A phenylalanine that follows a pair of prolines, in a loop near the end of the chain, is the landmark of this site on the UPF0235 protein BegalDRAFT_0095 from Gammaproteobacteria. Beside it lie a stretch of β-strand and part of a helix. The binder is a 113-residue nanobody (VHH), numbered sequentially along its chain. All structures and binding effects here are computed, and only experiments could confirm them.

Target sequence: MTFYRWDGADLILSVHVQPRASQTNIVGVHQDRLKIRTTATPVDGQANAELIKLLAKTFGVAKSHITLLQGDTSREKRFKIQSPRQLPPFIEKNE

Starting nanobody: QVQLQESGGGLVQAGGSLRLSCAASGNIDDTALLGWYRQAPGKEREFVAAITLLDDKRYADSVKGRFTISRDNAKNTVYLQMNSLKPEDTAVYYCASLPPEYWGQGTQVTVSS

Folding the sequences together gives this model.
């Protein structure tokens, strides 16, 4: 359930990537990670670009506000989302 | 493109129950995060409940223990079972994709005292 934490106004997301899907989308929460399926493999730079595009749409920010912190070629990735303008209901606002 | 269609609203006595349905058509991947919102007259729209494709569920504090969200992925349909209804639950209930990019037209729920 704790797939995210706040760092000031920025959101840190822990993600698990399910590769070789028909589309790239958020699937749900699995243990301590947000599960996202993607059309590409996790070792492919194309997968990172697709994830950033999805996260930008989901959190209402430009792609440049999303930084891949860890897991460039791994299924387990961590992203920073700078000052998100939208939150899905599974993420509580920083109090 | 996703279209959302709500049904199941109506008039019910306090303490009663209703079950809302939301049928999603189009690309199911755009509806992976589905939820319910409601808006009472003169008030801001508020979150009610949400569900993922993995059956993860979240509820507003005001409805916890009384409302249950569920999903039938074969029918591409999300349900909201509303029990122990109160007059303050009276509102138009909207099905939405999350964050809310697609909205249904709404279904009226009225709870009489």
């Amino acid at each position: 359930m704790t797939f995210y934490r706040w760092d000031g106004a920025d959101l840190i997301l822990s993600v698990h990537v399910q590769p070789r899907a028909s589309q790239t989308n958020i699937v749900g929460v699995h243990q301590d990670r947000l599960k996202i399926r993607t059309t590409a493999t996790p070792v492919d730079g194309q997968a990172n670009a697709e994830l950033i595009k999805l996260l930008a749409k989901t959190f209402g920010v430009a792609k440049s506000h999303i930084t891949l912190l860890q897991g460039d070629t791994s299924r387990e990735k961590r992203f920073k989302i700078q000052s998100p303008r939208q939150l899905p209901p599974f993420i509580e606002k920083n109090e | 493109q996703v279209q959302l269609q709500e049904s199941g609203g109506g008039l019910v006595q306090a303490g009663g129950s209703l079950r809302l349905s939301c049928a999603a058509s189009g690309n199911i991947d755009d509806t992976a995060l589905l939820g319910w919102y409601r808006q009472a007259p003169g008030k801001e729209r508020e979150f009610v409940a949400a569900i993922t494709l993995l059956d993860d569920k979240r509820y507003a504090d005001s409805v916890k223990g009384r409302f249950t969200i569920s999903r039938d992925n074969a029918k591409n349909t999300v349900y909201l079972q509303m029990n122990s209804l109160k007059p303050e639950d009276t509102a138009v209930y909207y099905c939405a994709s999350l964050p809310p990019e697609y909205w249904g037209q709404g279904t009226q729920v009225t709870v009489s005292s």

In the starting model, the nanobody's CDR1 meets target Q23, N25 and I26. CDR2 runs along the target strand from V27 to V29 and reaches the loop bearing P89, F90 and E92, while CDR3 touches target P89 and T58. Each design is built on the running best, and its mutations carry forward only if it takes over that role.

The first design combines L33F in CDR1 with L53T, L54I and D56A in CDR2. Binder L33 rests on target I26, L53 forms a backbone hydrogen bond with V27, L54 covers V27 and G28, and D56 hydrogen-bonds to the V29 backbone. These mutations on the binder: predicted binding down vs. the running best. The model cannot place the variant reliably. Alanine cannot make the aspartate's side-chain bond, but any of the changes could be responsible.

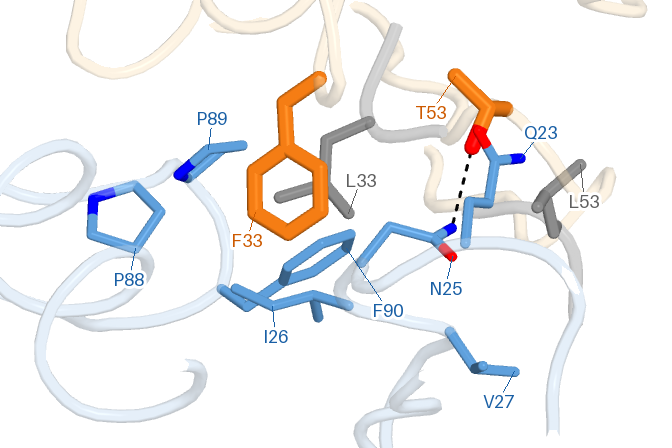
L33F and L53T near target I26, V27 and F90, with old side chains in gray, new ones in orange and target residues in blue. These views use one predicted model apiece and draw its polar contacts as dashes; a bond that most other predictions lack is treated as absent in the text.

R58K changes a CDR2 arginine that lies against target F90, forms a salt bridge with E92 and hydrogen-bonds to the P89 backbone. After R58K, the binder is expected to bind about as before. Lysine loses the bond to P89 but keeps the F90 contact and the salt bridge, suggesting that a long side chain with a positive tip is enough.

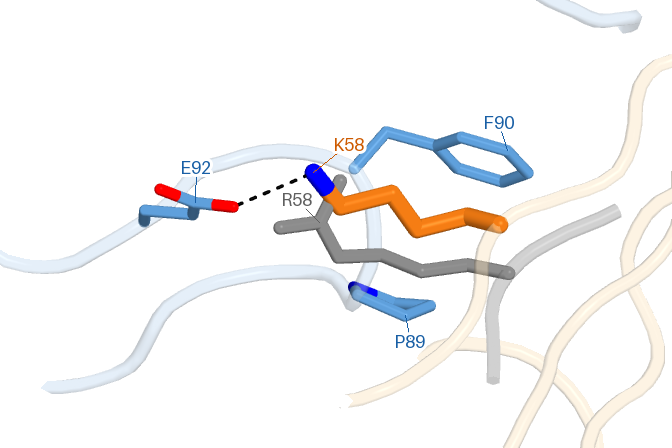
R58K beside target P89, F90 and E92.

D29K and L54R put positive charges into CDR1 and CDR2. Binder D29 touches target Q23 and bonds through its backbone to N25, while L54 sits over V27 and G28. In our computational screen, the pair is predicted to weaken binding. No dependable pose emerges. Repulsion from target K35 and R37 is plausible, though the two effects cannot be separated.

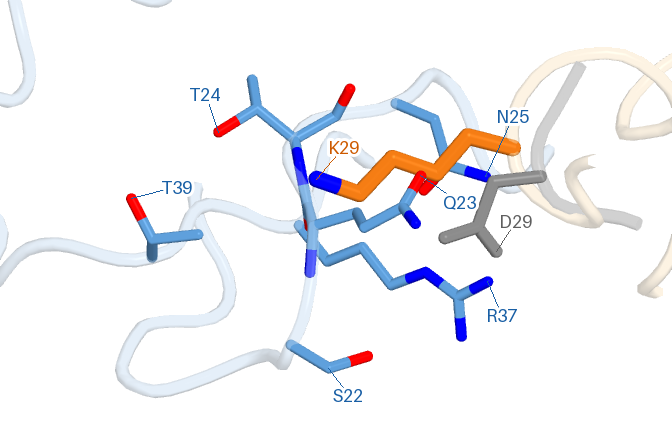
D29K, laid onto the earlier design's pose, near target Q23, N25 and R37.

D29H alone replaces the same aspartate next to target Q23 and N25. D29H on the binder: predicted binding flat vs. the running best. Histidine preserves those contacts and adds a hydrogen bond to target S22, and binder L33 now reaches V27. The additions bring no clear gain, but the acid at position 29 appears dispensable.

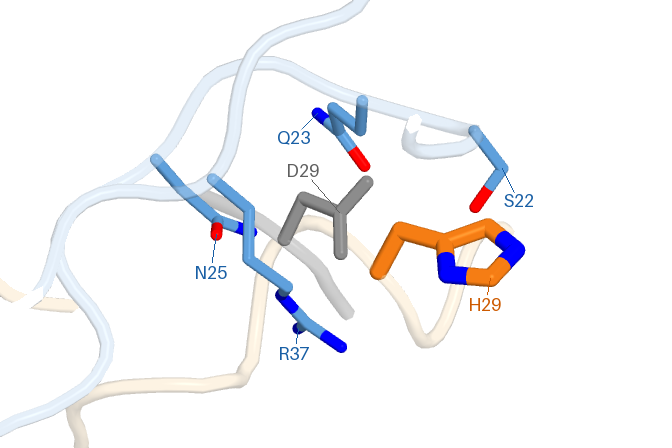
D29H among target S22, Q23, N25 and R37.

L33F and D56Y introduce aromatic rings where binder L33 contacts target I26 and D56 both touches V29 and bonds to its backbone. After these mutations, the binder is predicted to bind more loosely. Its position on the target is uncertain. Either ring may be too bulky, and tyrosine is unlikely to reproduce the short aspartate's hydrogen bond.

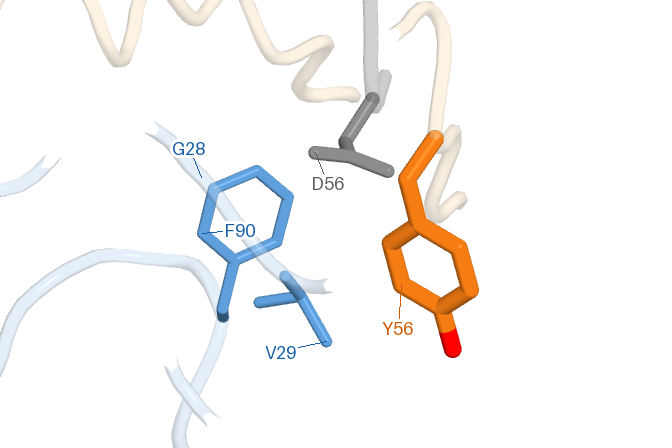
D56Y next to target G28, V29 and F90.

N27F, A50S, L98Y and P99A span all three CDRs. Binder N27 has no lasting target contact, A50 nestles against target P89 and F90, L98 touches P89, and P99 meets T58. The screen predicts that this set weakens binding, and it yields no trustworthy pose. A hydroxyl beside nonpolar rings or a less rigid CDR3 could each be costly, but neither is tested alone.

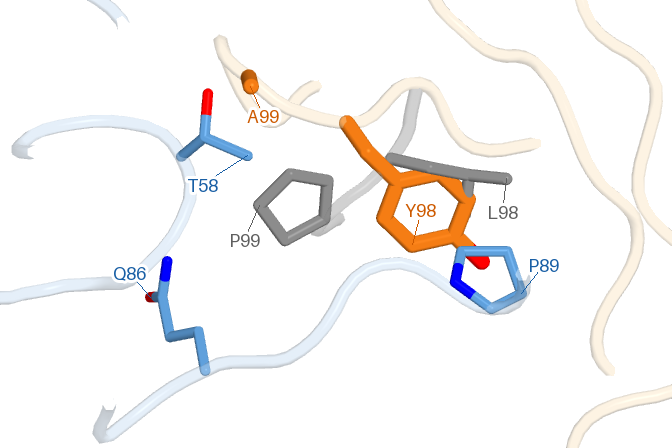
P99A and L98Y, laid onto the earlier design's pose, near target T58, Q86 and P89.

D29S shortens the CDR1 residue that touches target Q23 and bonds through its backbone to N25. D29S on the binder: predicted binding up vs. the running best, which it now becomes. Serine lies against Q23 and N25 without that bond, and in CDR2, L53 gains contact with target V27 and L54 with K35. Histidine also removed the charge without helping, so the smaller size may be what lets the loops settle closer.

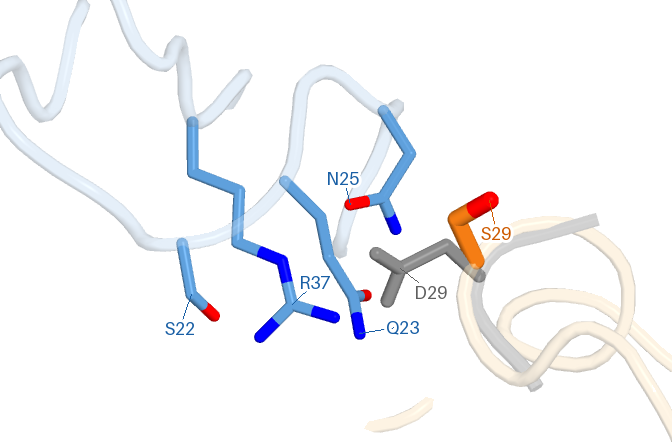
D29S with target S22, Q23, N25 and R37.

L54D places an acid where the CDR2 leucine covers target V27, G28 and K35. After L54D, the binder is expected to bind more loosely. The pose shifts, and the aspartate only grazes V27, H30 and K35. Binder L53 loses its backbone bond and side-chain contact with V27, and S29 leaves N25. In this setting, the aspartate seems to give up the leucine's nonpolar contact without securing a salt bridge in return.

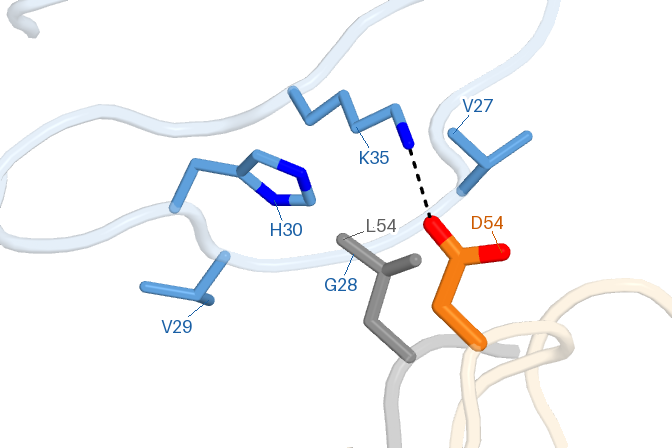
L54D near target V27, G28, H30 and K35.

L33N and R58Y alter two neighbors of target F90. In the running best, binder L33 contacts I26 and F90, while R58 leans on P89 and F90, bonds to the P89 backbone and pairs with E92. The screen predicts that these mutations weaken binding greatly, and no reliable placement is found. A polar amide on a hydrophobic patch and the missing charge opposite E92 are both likely costs.

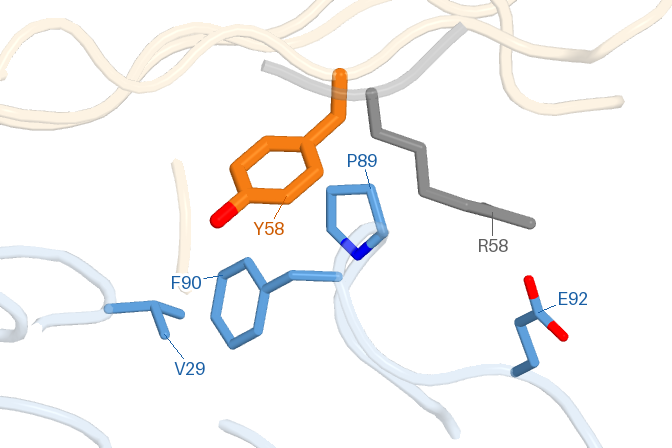
R58Y beside target P89, F90 and E92.

T31W puts a large ring at a CDR1 position with no consistent target contact. T31W on the binder: predicted binding down vs. the running best. Tryptophan merely brushes target N25. Binder S29 trades its close fit against N25 for a backbone bond, L54 loses target K35, and D56 no longer rests on V29. The added bulk seems to disturb the interface without finding a pocket.

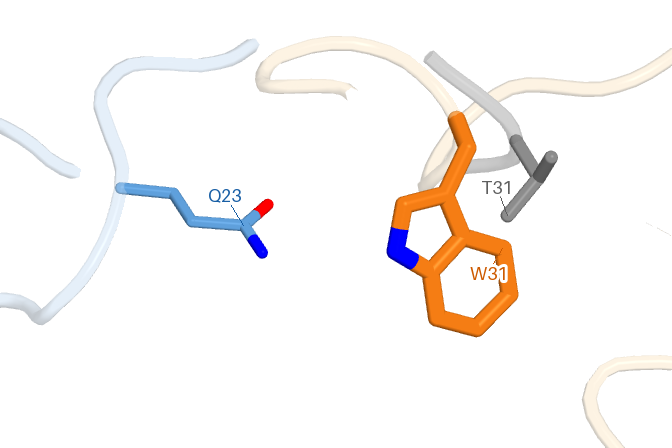
T31W near target Q23.

D30E lengthens a CDR1 acid that makes no steady contact, and L98T replaces the CDR3 leucine on target P89. After the pair, the binder is predicted to bind more loosely. E30 only skims target Q23, and T98 has no stable partner. Binder S29 leaves N25, L54 leaves K35, and a salt bridge from binder E101 to target K57 disappears. In this pose, threonine may be too short to reach the proline.

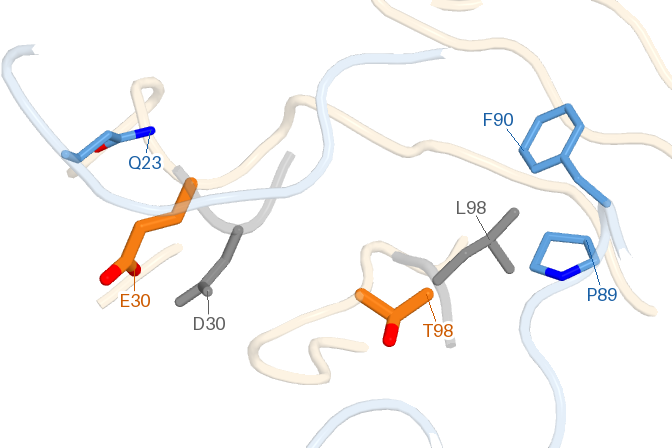
L98T and D30E with target Q23, P89 and F90.

L33M substitutes a more flexible hydrophobic chain for the leucine on target I26 and F90. In our computational screen, L33M is predicted to weaken binding. Methionine touches the same residues, and binder S29 even gains a backbone bond to N25, so the contacts do not explain the result. A branched side chain may simply fit this patch better.

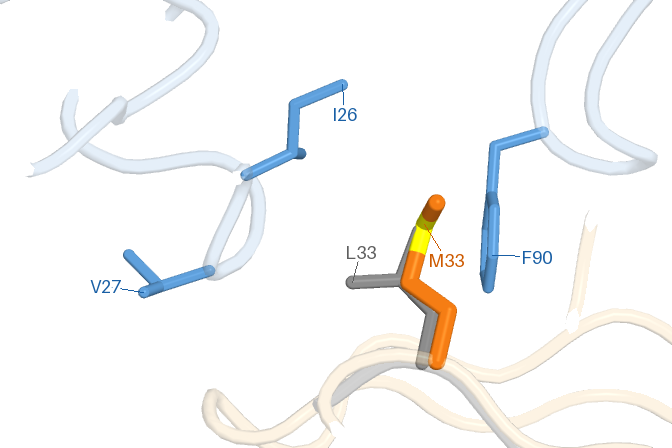
L33M against target I26, V27 and F90.

A32G, L33I, L54D and R58K come together. Binder A32 lightly touches target N25 and I26, L33 contacts I26 and F90, L54 covers V27, G28 and K35, and R58 engages P89, F90 and E92. This set on the binder: predicted binding up vs. the running best, and all four mutations carry forward.

G32 only grazes I26, while I33 spans I26, P89 and F90. D54 now lies on V27 and G28, makes a backbone bond with V27 and forms a salt bridge with K35. K58 retains F90 and E92. Elsewhere, the S29 backbone bonds to target R37, binder L98 moves from P89 to P88, and P99 reaches target L54, though E101 loses its salt bridge. Since L54D alone was unfavorable, its companions may seat CDR2 so that the charges can pair. No single mutation can claim the gain.

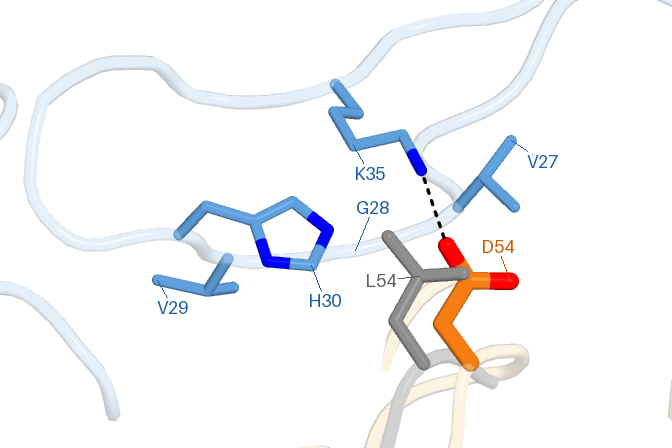
L54D alongside target V27, G28, H30 and K35.

D54L and P99F change the aspartate paired with target V27 and K35 and the CDR3 proline that meets target I26, L54 and T58. After these mutations, the binder is expected to bind more loosely. Leucine still covers V27 and G28 but lacks the salt bridge and backbone bond. F99 touches I26, T58 and P88 but not target L54, and binder I33 loses P89. The lost polar contacts, the reshaped CDR3 or both may account for the drop.

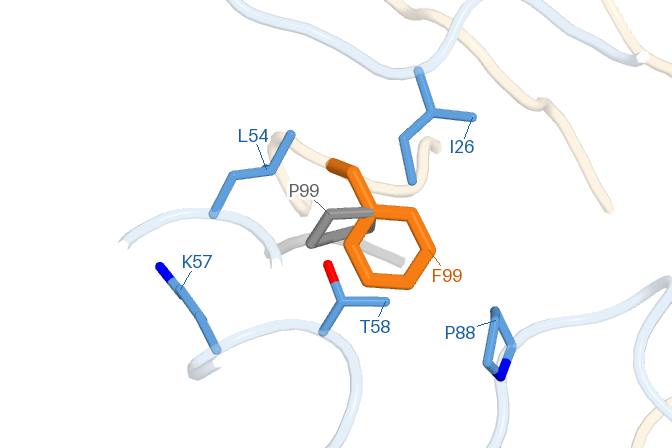
P99F among target I26, L54, T58 and P88.

S29V replaces a serine whose backbone now bonds to target N25 and R37. The screen predicts that S29V leaves binding essentially unchanged, so serine stays. Valine keeps the bond to N25 and loses the one to R37. Because this position works through its main chain here, another compact side chain can apparently stand in.

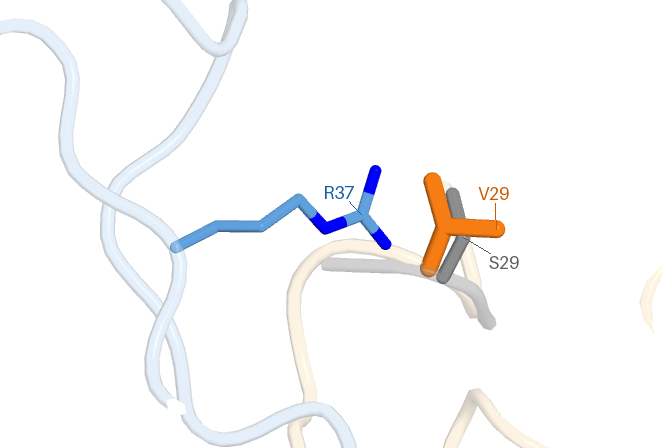
S29V near target R37.

D30E and L98T return on the current background, where binder D30 touches and hydrogen-bonds to target Q23 and L98 rests on P88. The pair on the binder: predicted binding up vs. the running best, and both carry forward. E30 only brushes Q23 and N25, while T98 contacts both P88 and P89. The same pair was unfavorable earlier, so the intervening mutations may have brought CDR3 within threonine's reach of the prolines. The share due to each change is unknown.

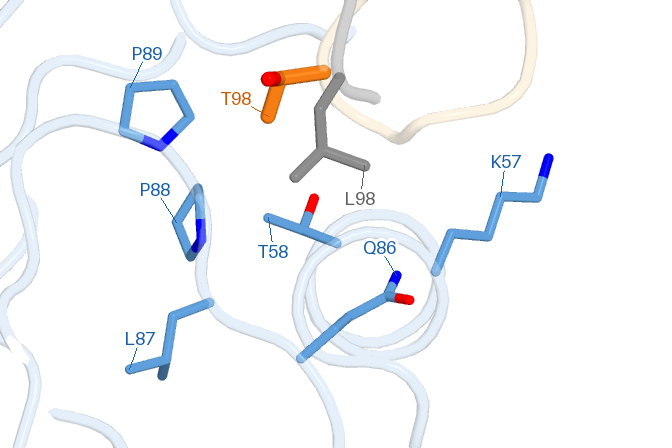
L98T beside target Q86, P88 and P89.

S29Y, D54W, K58S and P100Y make up the next design. Binder S29 bonds through its backbone to target N25 and R37, D54 holds V27, G28 and K35, K58 engages F90 and E92, and P100 touches Q86. After these mutations, the binder is predicted to bind far more loosely. Y29 lies on R37, W54 on V27, H30 and K35, and S58 on F90, while Y100 skims the loop from Q86 to P89. The salt bridges to K35 and E92 and the backbone bonds at 29 and 54 are gone, and the new rings apparently cannot compensate.

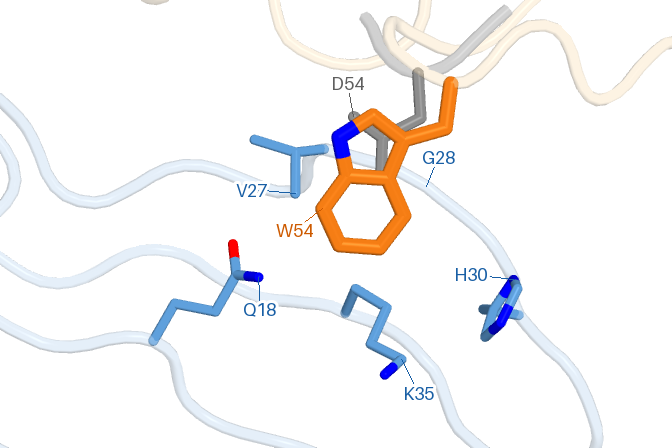
D54W near target V27, H30 and K35.

S29R, T52V, K57R and T98L again touch every CDR. Binder S29 bonds to target N25 and R37, T52 sits against G28 and F90, K57 lightly touches F90, and T98 rests on P88 and P89. In our computational screen, the set is predicted to weaken binding sharply. The model finds no convincing pose. An arginine facing target R37 is one suspect, but the cause is not isolated.

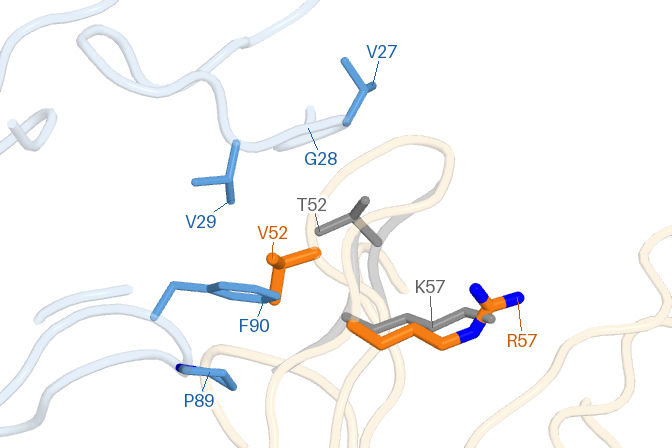
T52V and K57R, laid onto the earlier design's pose, near target G28, V29 and F90.

T52A trims the CDR2 threonine lodged against target G28 and F90. T52A on the binder: predicted binding down vs. the running best. Alanine keeps only F90. Binder A50 loses its own F90 contact, and D54 loses both G28 and the salt bridge to K35. Threonine probably fills the space between strand and loop and helps position its neighbors.

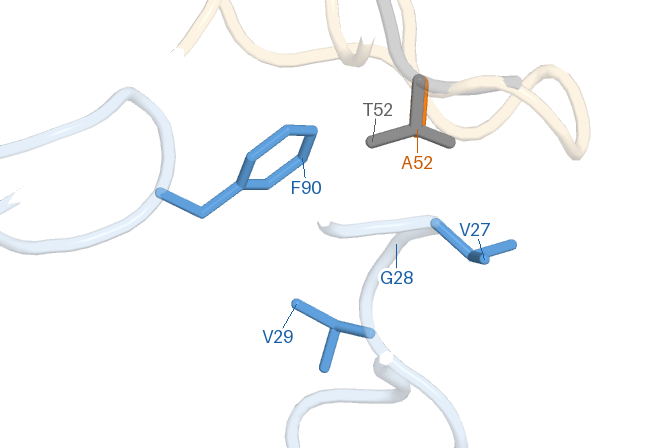
T52A among target V27, G28, V29 and F90.

The best design overall carries D29S, D30E, A32G, L33I, L54D, R58K and L98T. It is predicted to bind far better than the starting nanobody, with moderate confidence in the modelled interface.

Final nanobody: QVQLQESGGGLVQAGGSLRLSCAASGNISETGILGWYRQAPGKEREFVAAITLDDDKKYADSVKGRFTISRDNAKNTVYLQMNSLKPEDTAVYYCASTPPEYWGQGTQVTVSS

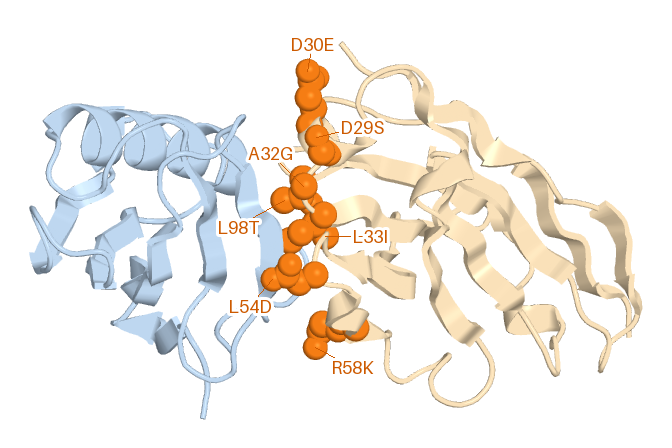
The whole final complex, with the target in pale blue, the binder in pale orange and side chains that differ from the start as orange spheres.

The predictions favor a binder that surrounds target P88, P89 and F90 with closely fitting side chains: a branched hydrophobe at 33, framework F47, a small A50, and threonines at 52 and 98. Along the target strand, they favor backbone bonds from binder 53 and 54 to V27, an aspartate at 56 for the V29 backbone, and a compact serine or valine at 29 beside N25. In the final model, P99 rests on the target helix, and binder D54, K58 and E101 pair with target K35, E92 and K57 respectively. Arginine appears to serve as well as lysine at 58.

The predictions disfavor tryptophan at 31, methionine at 33 and alanine at 52. Combinations that add aromatic bulk, bring positive charge near target K35 and R37, or remove the charge facing E92 also fare poorly. Aspartate at 54 and the E30 and T98 pair are favored only alongside the other retained mutations, so each is best judged in the background where it will be used.